Side-chain swaps in a minibinder against a DUF2023 domain-containing protein

Target, a DUF2023 domain-containing protein: MNVFLHHIYEYEKGIRKLVLHTLHKKHEEFVINRLKSCDIPYIIQYLDNDRFNVFFGNELCIATLERIGNKPLNRFSPEEDFILGIMLGYDRLIQCERYLKTSNKKEKQNESFDKLRINNRKYAVNG

Starting minibinder, 91 residues: MTKLEKKLKKIEKKLKEIFKYKYFGYEVQSAYSDILDLFEENGVSDDKEDEIEDALDAINLMSTSHGKAFAEEVLGIKDEKDIIKKLKKIL

Structure prediction before any mutation:
Amino acid sequence: MNVFLHHIYEYEKGIRKLVLHTLHKKHEEFVINRLKSCDIPYIIQYLDNDRFNVFFGNELCIATLERIGNKPLNRFSPEEDFILGIMLGYDRLIQCERYLKTSNKKEKQNESFDKLRINNRKYAVNG
Amino acid sequence: MTKLEKKLKKIEKKLKEIFKYKYFGYEVQSAYSDILDLFEENGVSDDKEDEIEDALDAINLMSTSHGKAFAEEVLGIKDEKDIIKKLKKIL
């Protein structure tokens, strides 16, 4: 629990605007009671392995997560994943690199290299 | 090499890369998830998980300089060796 309490300290000091922390279910009551007593917005996401994710932080960050929807992190699109990583305060350049890699894989899966040929065909038709 | 040893070696490699390249973010979450899966697969008791809970949770802190300082100064976690040593004692 020392790390959870330090995350609250960092949030209250403005160092983090949104925290993601994975905890065993046995800590759930303590975590929720502490967040409520501190008047900190939060979302609980239960996991299959007797653990849960808690997201807590600024109301704008929590509202953004609510709009994305309560789903496993592996179901986030590359864009949703980027938004979350930025809100969590992860290194921005690393998050950009991750986004470029994951969105490129999604693009290759959903669209053929024929999009590049479509662009070349567009030039040929127009020229 | 056993199935456990193979999986632990992969986790160790992930941790080494995270600390070497300062990939403190989603890569930390991925490594944490692999560790928890390995604990479940090998019947690691809640008591044993509690012994290193702060050390595992410290990985989540290292995306900020304040969190890294807390991990180093309060929890004694400076690099992946501090975590790998604890994992090997439990597994």

The site spans the target's amino terminus and first helix (Met1 to Glu10), a loop bearing Ile15 and Arg16, strands carrying Leu20 to His24 and Arg51, and a helical patch around Ile94 and Arg98. All structures and binding effects here are computed predictions, not measurements.

The first design, E27F+S63L, brings a large predicted loss in complex formation. In the starting binder, Ser63 hydrogen-bonds to target Arg16 and rests against Tyr90, while binder Glu27 only grazes target Arg98. Leucine cannot make that hydrogen bond, but the variant has no reliable placement, so the cause is uncertain.

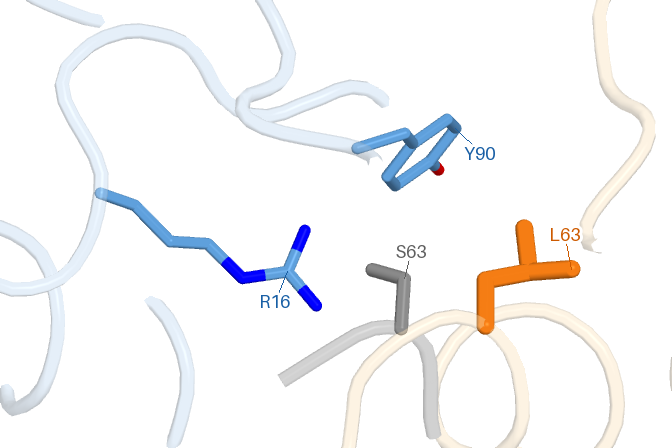
S63L beside target Arg16 and Tyr90, with the old side chain gray, the new one orange and target residues blue. Only one of the repeated predictions is pictured each time, with dashes for its possible hydrogen bonds; the discussion ignores those that don't recur across predictions.

As a result of D54N+F70E, predicted affinity falls sharply. Binder Asp54 originally hydrogen-bonds to target Asn2, and binder Phe70 lies against target Asn2 and His6. The variant cannot be placed confidently, perhaps because a carboxylate substitutes poorly for a ring covering the target helix.

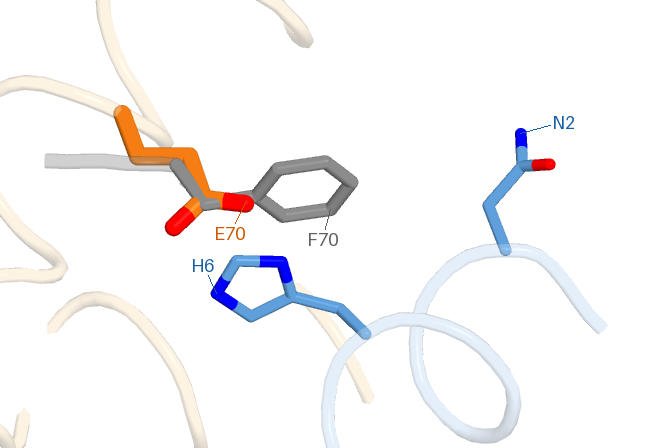
F70E, laid onto the earlier pose, with target Asn2 and His6.

Modelled affinity following F70K+V74N is lower than at the start. Binder Lys70 keeps target His6 but loses Asn2, and binder Ser63 loses its bond to target Arg16. Binder position 74 makes no lasting target contact with either side chain, which suggests that the missing ring matters, although a polar residue at 74 could also unsettle the fold.

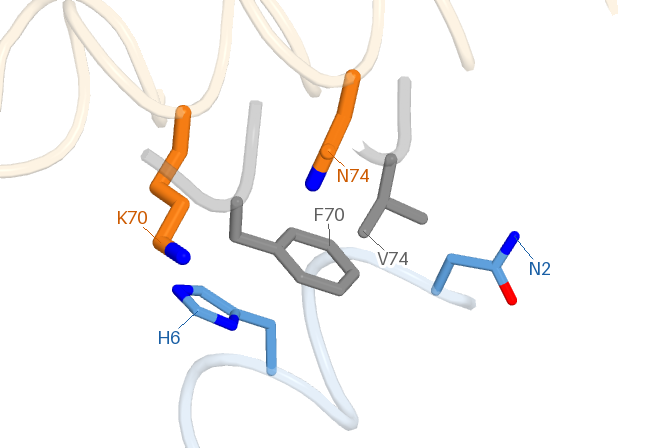
F70K+V74N with target Asn2 and His6.

For Q29H+L61F, the predicted consequence is a loss of binding. Binder Gln29 only brushes target Leu20 and Thr22, whereas binder Leu61 nests against target Val3, His6 and His7. Phenylalanine may be too bulky there, but no dependable pose emerges to confirm this.

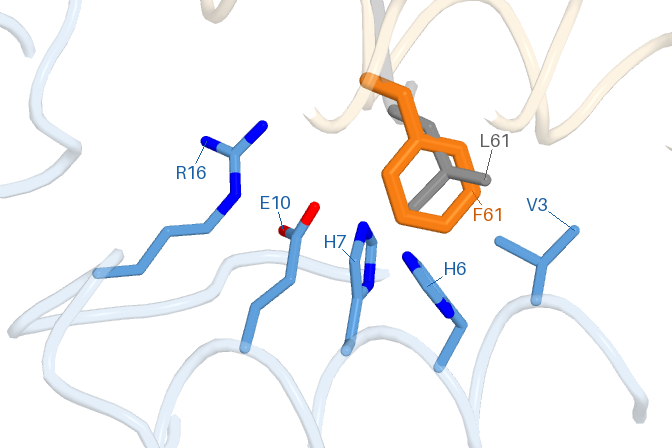
L61F among target Val3, His6, His7, Glu10 and Arg16.

With Y26K+D46E, predicted affinity increases, and this design becomes the running best. Binder Tyr26 hydrogen-bonds to the backbone of target Asp81; lysine instead forms a salt bridge with Asp81 and touches Leu73 and Asn74, despite the like charge of nearby Arg98. Binder position 46 has no steady contact before or after. The pose shifts, bringing binder Lys22 onto target Ile94 and binder Phe24 onto target Leu84 and Leu88, so the benefit may be distributed.

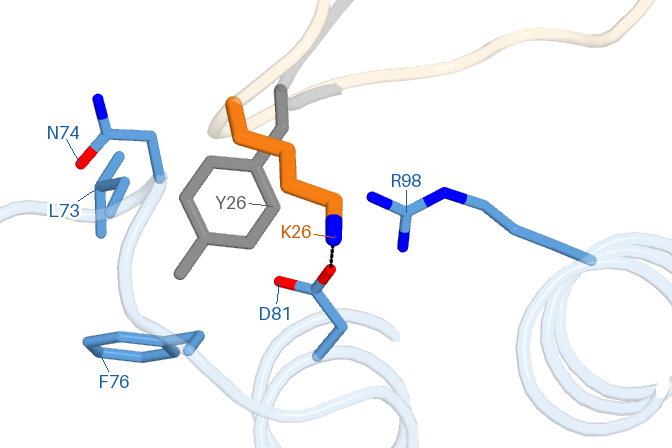
Y26K, with the old binder laid onto the new pose, near target Leu73, Asn74, Asp81 and Arg98.

Against the running best, expected affinity rises after D54E+D57N, and both swaps are carried forward. Binder Asp54 has no stable partner by this stage, whereas Glu54 hydrogen-bonds to the backbone of target Met1, Asn2 and Val3. Its extra methylene plausibly brings the carboxylate within reach of the free amide groups at the start of that helix. Binder Asn57 keeps aspartate's bond to target His21 and adds one to the Thr22 backbone. The pose shifts again, and the salt bridge to target Asp81 disappears.

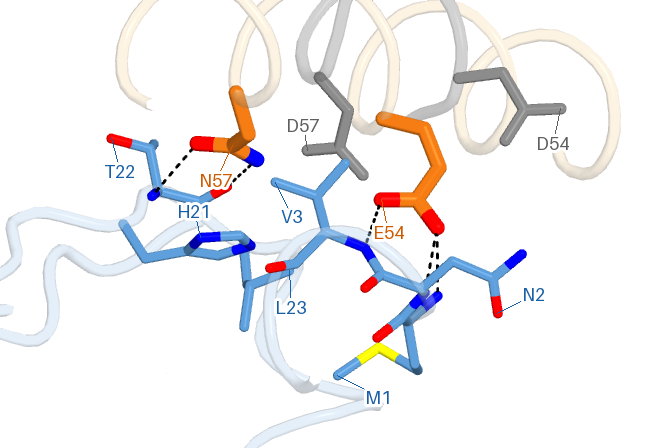
D54E+D57N with target Met1 to Val3 and His21 to Leu23.

The computed effect of E53L+N60P on complex formation is a loss. Binder Leu53 still touches target Leu23 but gives up glutamate's hydrogen bond to the His24 backbone. Binder Pro60 retains a backbone bond to target Arg16 and adds contact with Tyr90, though proline may strain the binder's third helix.

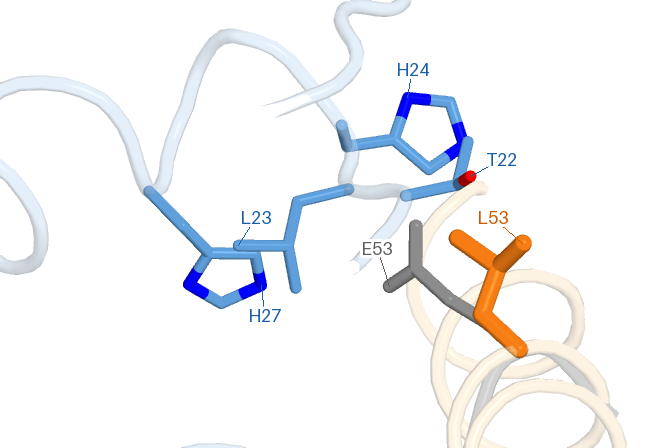
E53L with target Thr22, Leu23, His24 and His27.

As a result of E27A+E53Q, predicted affinity decreases. Binder Ala27 cannot keep glutamate's salt bridge to target Arg98, and binder Gln53 leaves target Leu23 and His24 for Thr22. Both swaps remove negative charge facing an arginine-bearing surface, and either could contribute.

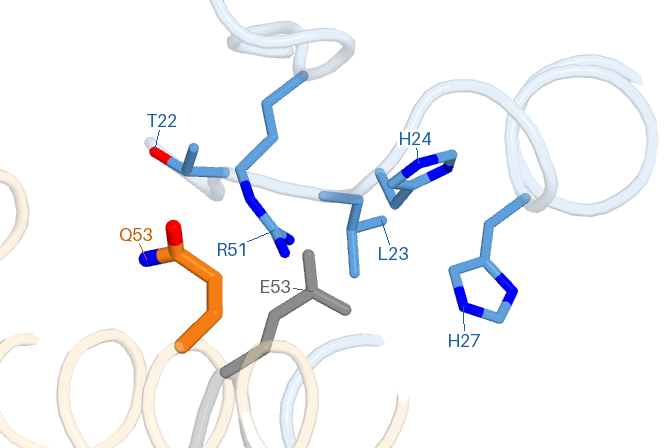
E53Q with target Thr22 to His24, His27 and Arg51.

Modelled affinity following Q29M+E54T falls below the running best. Binder Met29 touches target Thr22 without glutamine's hydrogen bonds to Thr22 and Asn53. Binder Thr54 scarcely reaches target Asn2 and Val3, so lost hydrogen bonding at both positions is a likely cause.

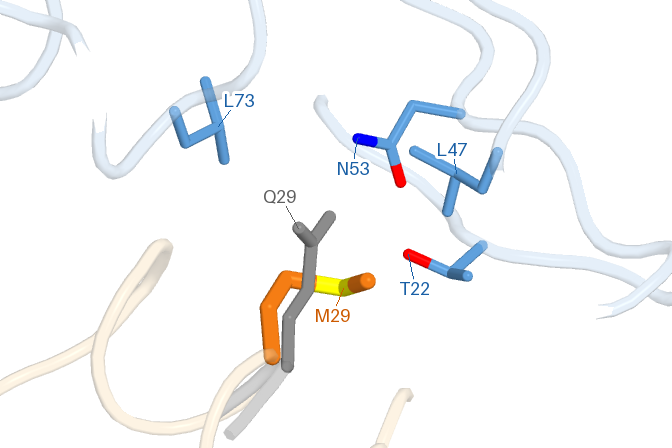
Q29M with target Thr22, Leu47, Asn53 and Leu73.

D50Q+F70S produces a large predicted loss in binding and leaves no trustworthy pose. It removes both the charge that pairs binder Asp50 with target Lys26 and the ring covering target Asn2 and His6. Every polar replacement of binder Phe70 thus accompanies a loss, though always alongside another swap.

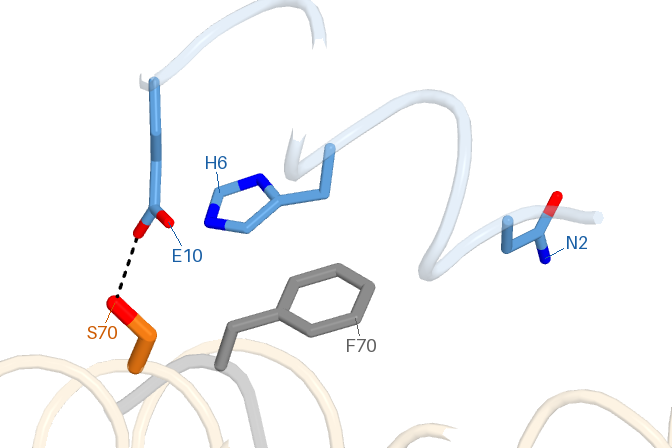
F70S with target Asn2, His6 and Glu10.

With L36F+L87I, predicted affinity holds, and neither swap is kept. Binder Phe36 meets target Arg51 as leucine does, and binder position 87 makes no lasting target contact either way.

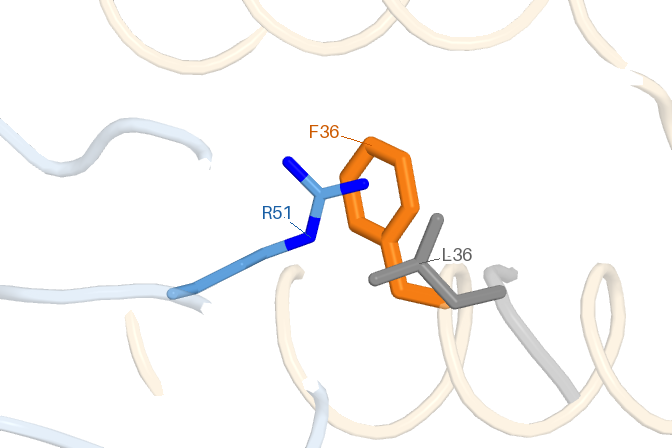
L36F beside target Arg51.

Expected affinity after K26W+E54F drops far below the running best. Binder Trp26 touches target Leu73, as lysine does. Binder Phe54 leans on target Met1 but forfeits glutamate's backbone hydrogen bonds, which is the likelier source of the loss.

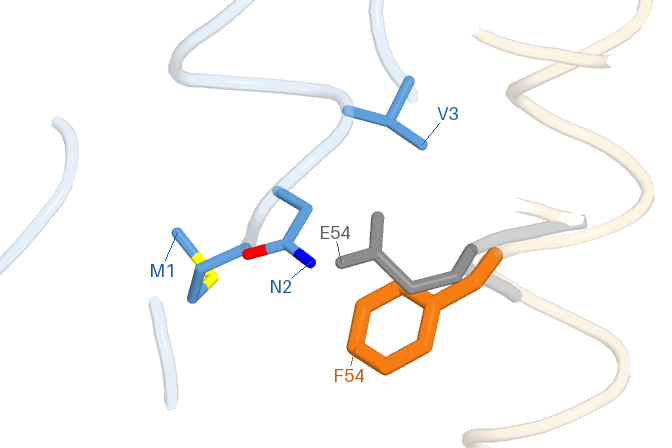
E54F with target Met1, Asn2 and Val3.

Y32K+E53L makes essentially no difference to predicted complex formation, and the running best stands. Binder Lys32 trades tyrosine's contact with target Arg51 for a hydrogen bond to Thr22. Binder Leu53 lies against target Thr22 and Leu23 without the bond to His24. These changes may cancel, or leucine may be tolerated, which would implicate proline in the earlier E53L+N60P loss.

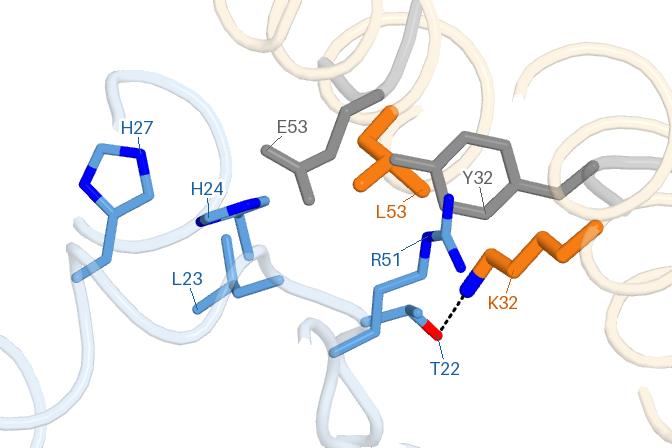
Y32K+E53L with target Thr22 to His24, His27 and Arg51.

As a result of L36F+L75V, computed affinity increases, giving a new running best. Binder Phe36 still meets target Arg51, and binder Val75, like leucine, only grazes target Val3, so these contacts do not explain the gain. Elsewhere, binder Phe70 gains packing with target Val3, and binder Glu27 with target Arg98. Since L36F+L87I is neutral, Val75 may help indirectly, but it is never tested alone.

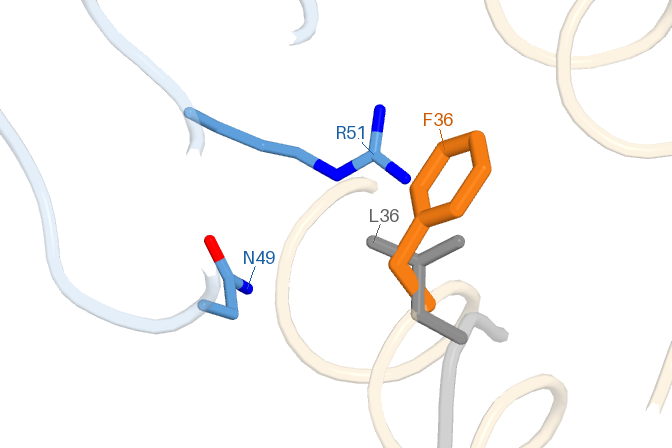
L36F with target Asn49 and Arg51.

Predicted affinity following K26Y+E54D, which restores two starting residues, decreases. Binder Tyr26 rests on target Leu73 and Arg98, where lysine only brushes Leu73 and Asp81. Binder Asp54 bonds to the backbone of target Met1 and Asn2 but no longer Val3, consistent with a need for glutamate's length. Binder Glu49 also loses its salt bridge to target Arg51.

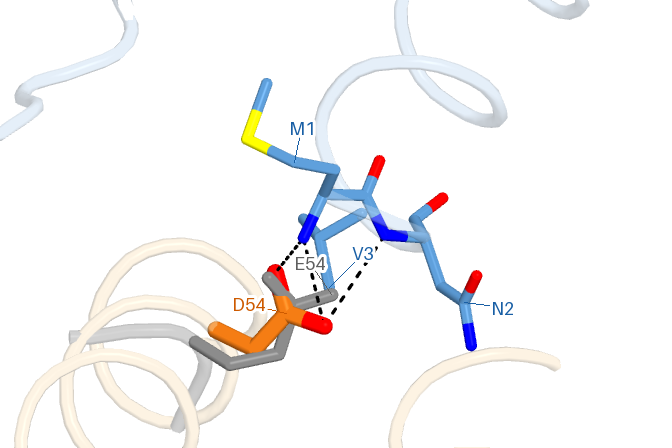
E54D with target Met1, Asn2 and Val3.

For F24R+E54K, the modelled consequence is a loss of binding. Binder Arg24 keeps phenylalanine's contact with target Tyr90 but not its backbone bond to Arg98. Binder Lys54 merely touches target Val3, and its positive charge probably suits the amino end of a helix poorly.

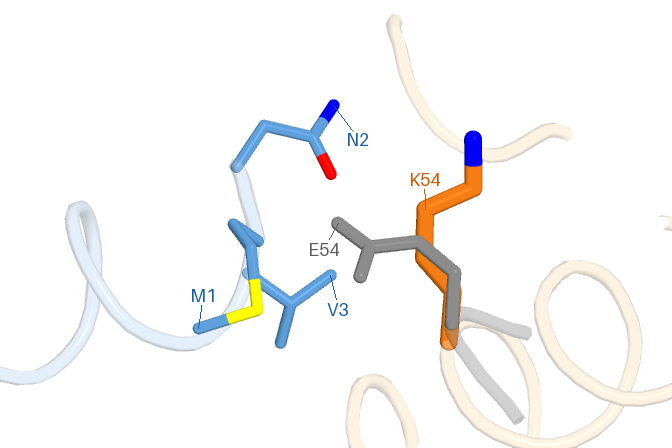
E54K with target Met1, Asn2 and Val3.

The best design overall carries Y26K+L36F+D46E+D54E+D57N+L75V. Its interface is confidently modelled, and it is predicted to bind far better than the start.

Final sequence: MTKLEKKLKKIEKKLKEIFKYKYFGKEVQSAYSDIFDLFEENGVSEDKEDEIEEALNAINLMSTSHGKAFAEEVVGIKDEKDIIKKLKKIL

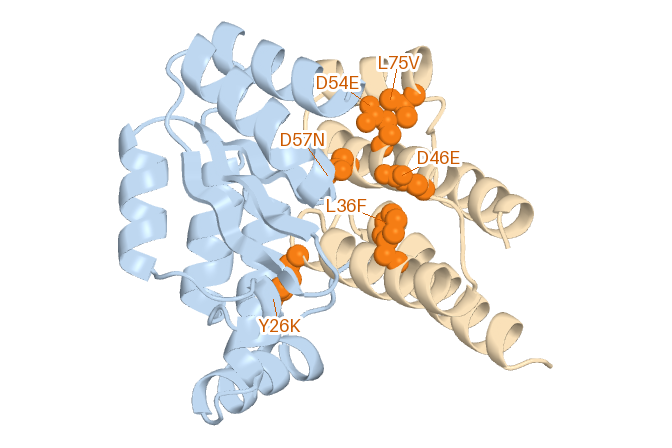
The final complex, with the target pale blue, the binder pale orange and side chains that differ from the start as orange spheres.

The predictions favor a binder that grips the target's first helix, although paired swaps leave individual contributions inferred. Binder position 54 wants glutamate, long enough to reach the backbone of target Met1 to Val3, while leucine at binder 61 and phenylalanine at 70 cover target Val3 and His6. Hydrogen-bonding side chains suit the neighboring strands and loop: binder Gln29 and Asn57 at target Thr22, and binder Ser63 at target Arg16. Around these, binder acids meet target bases, with Glu27 facing Arg98, Glu46 and Asp50 facing Lys26, and Glu49 and Glu53 facing Arg51. Binder position 36 accepts leucine or phenylalanine. On the binder, the predictions discourage shorter, aromatic or positive residues at 54, polar residues at 70 and, more tentatively, extra bulk at 61, leucine at 63 and proline at 60.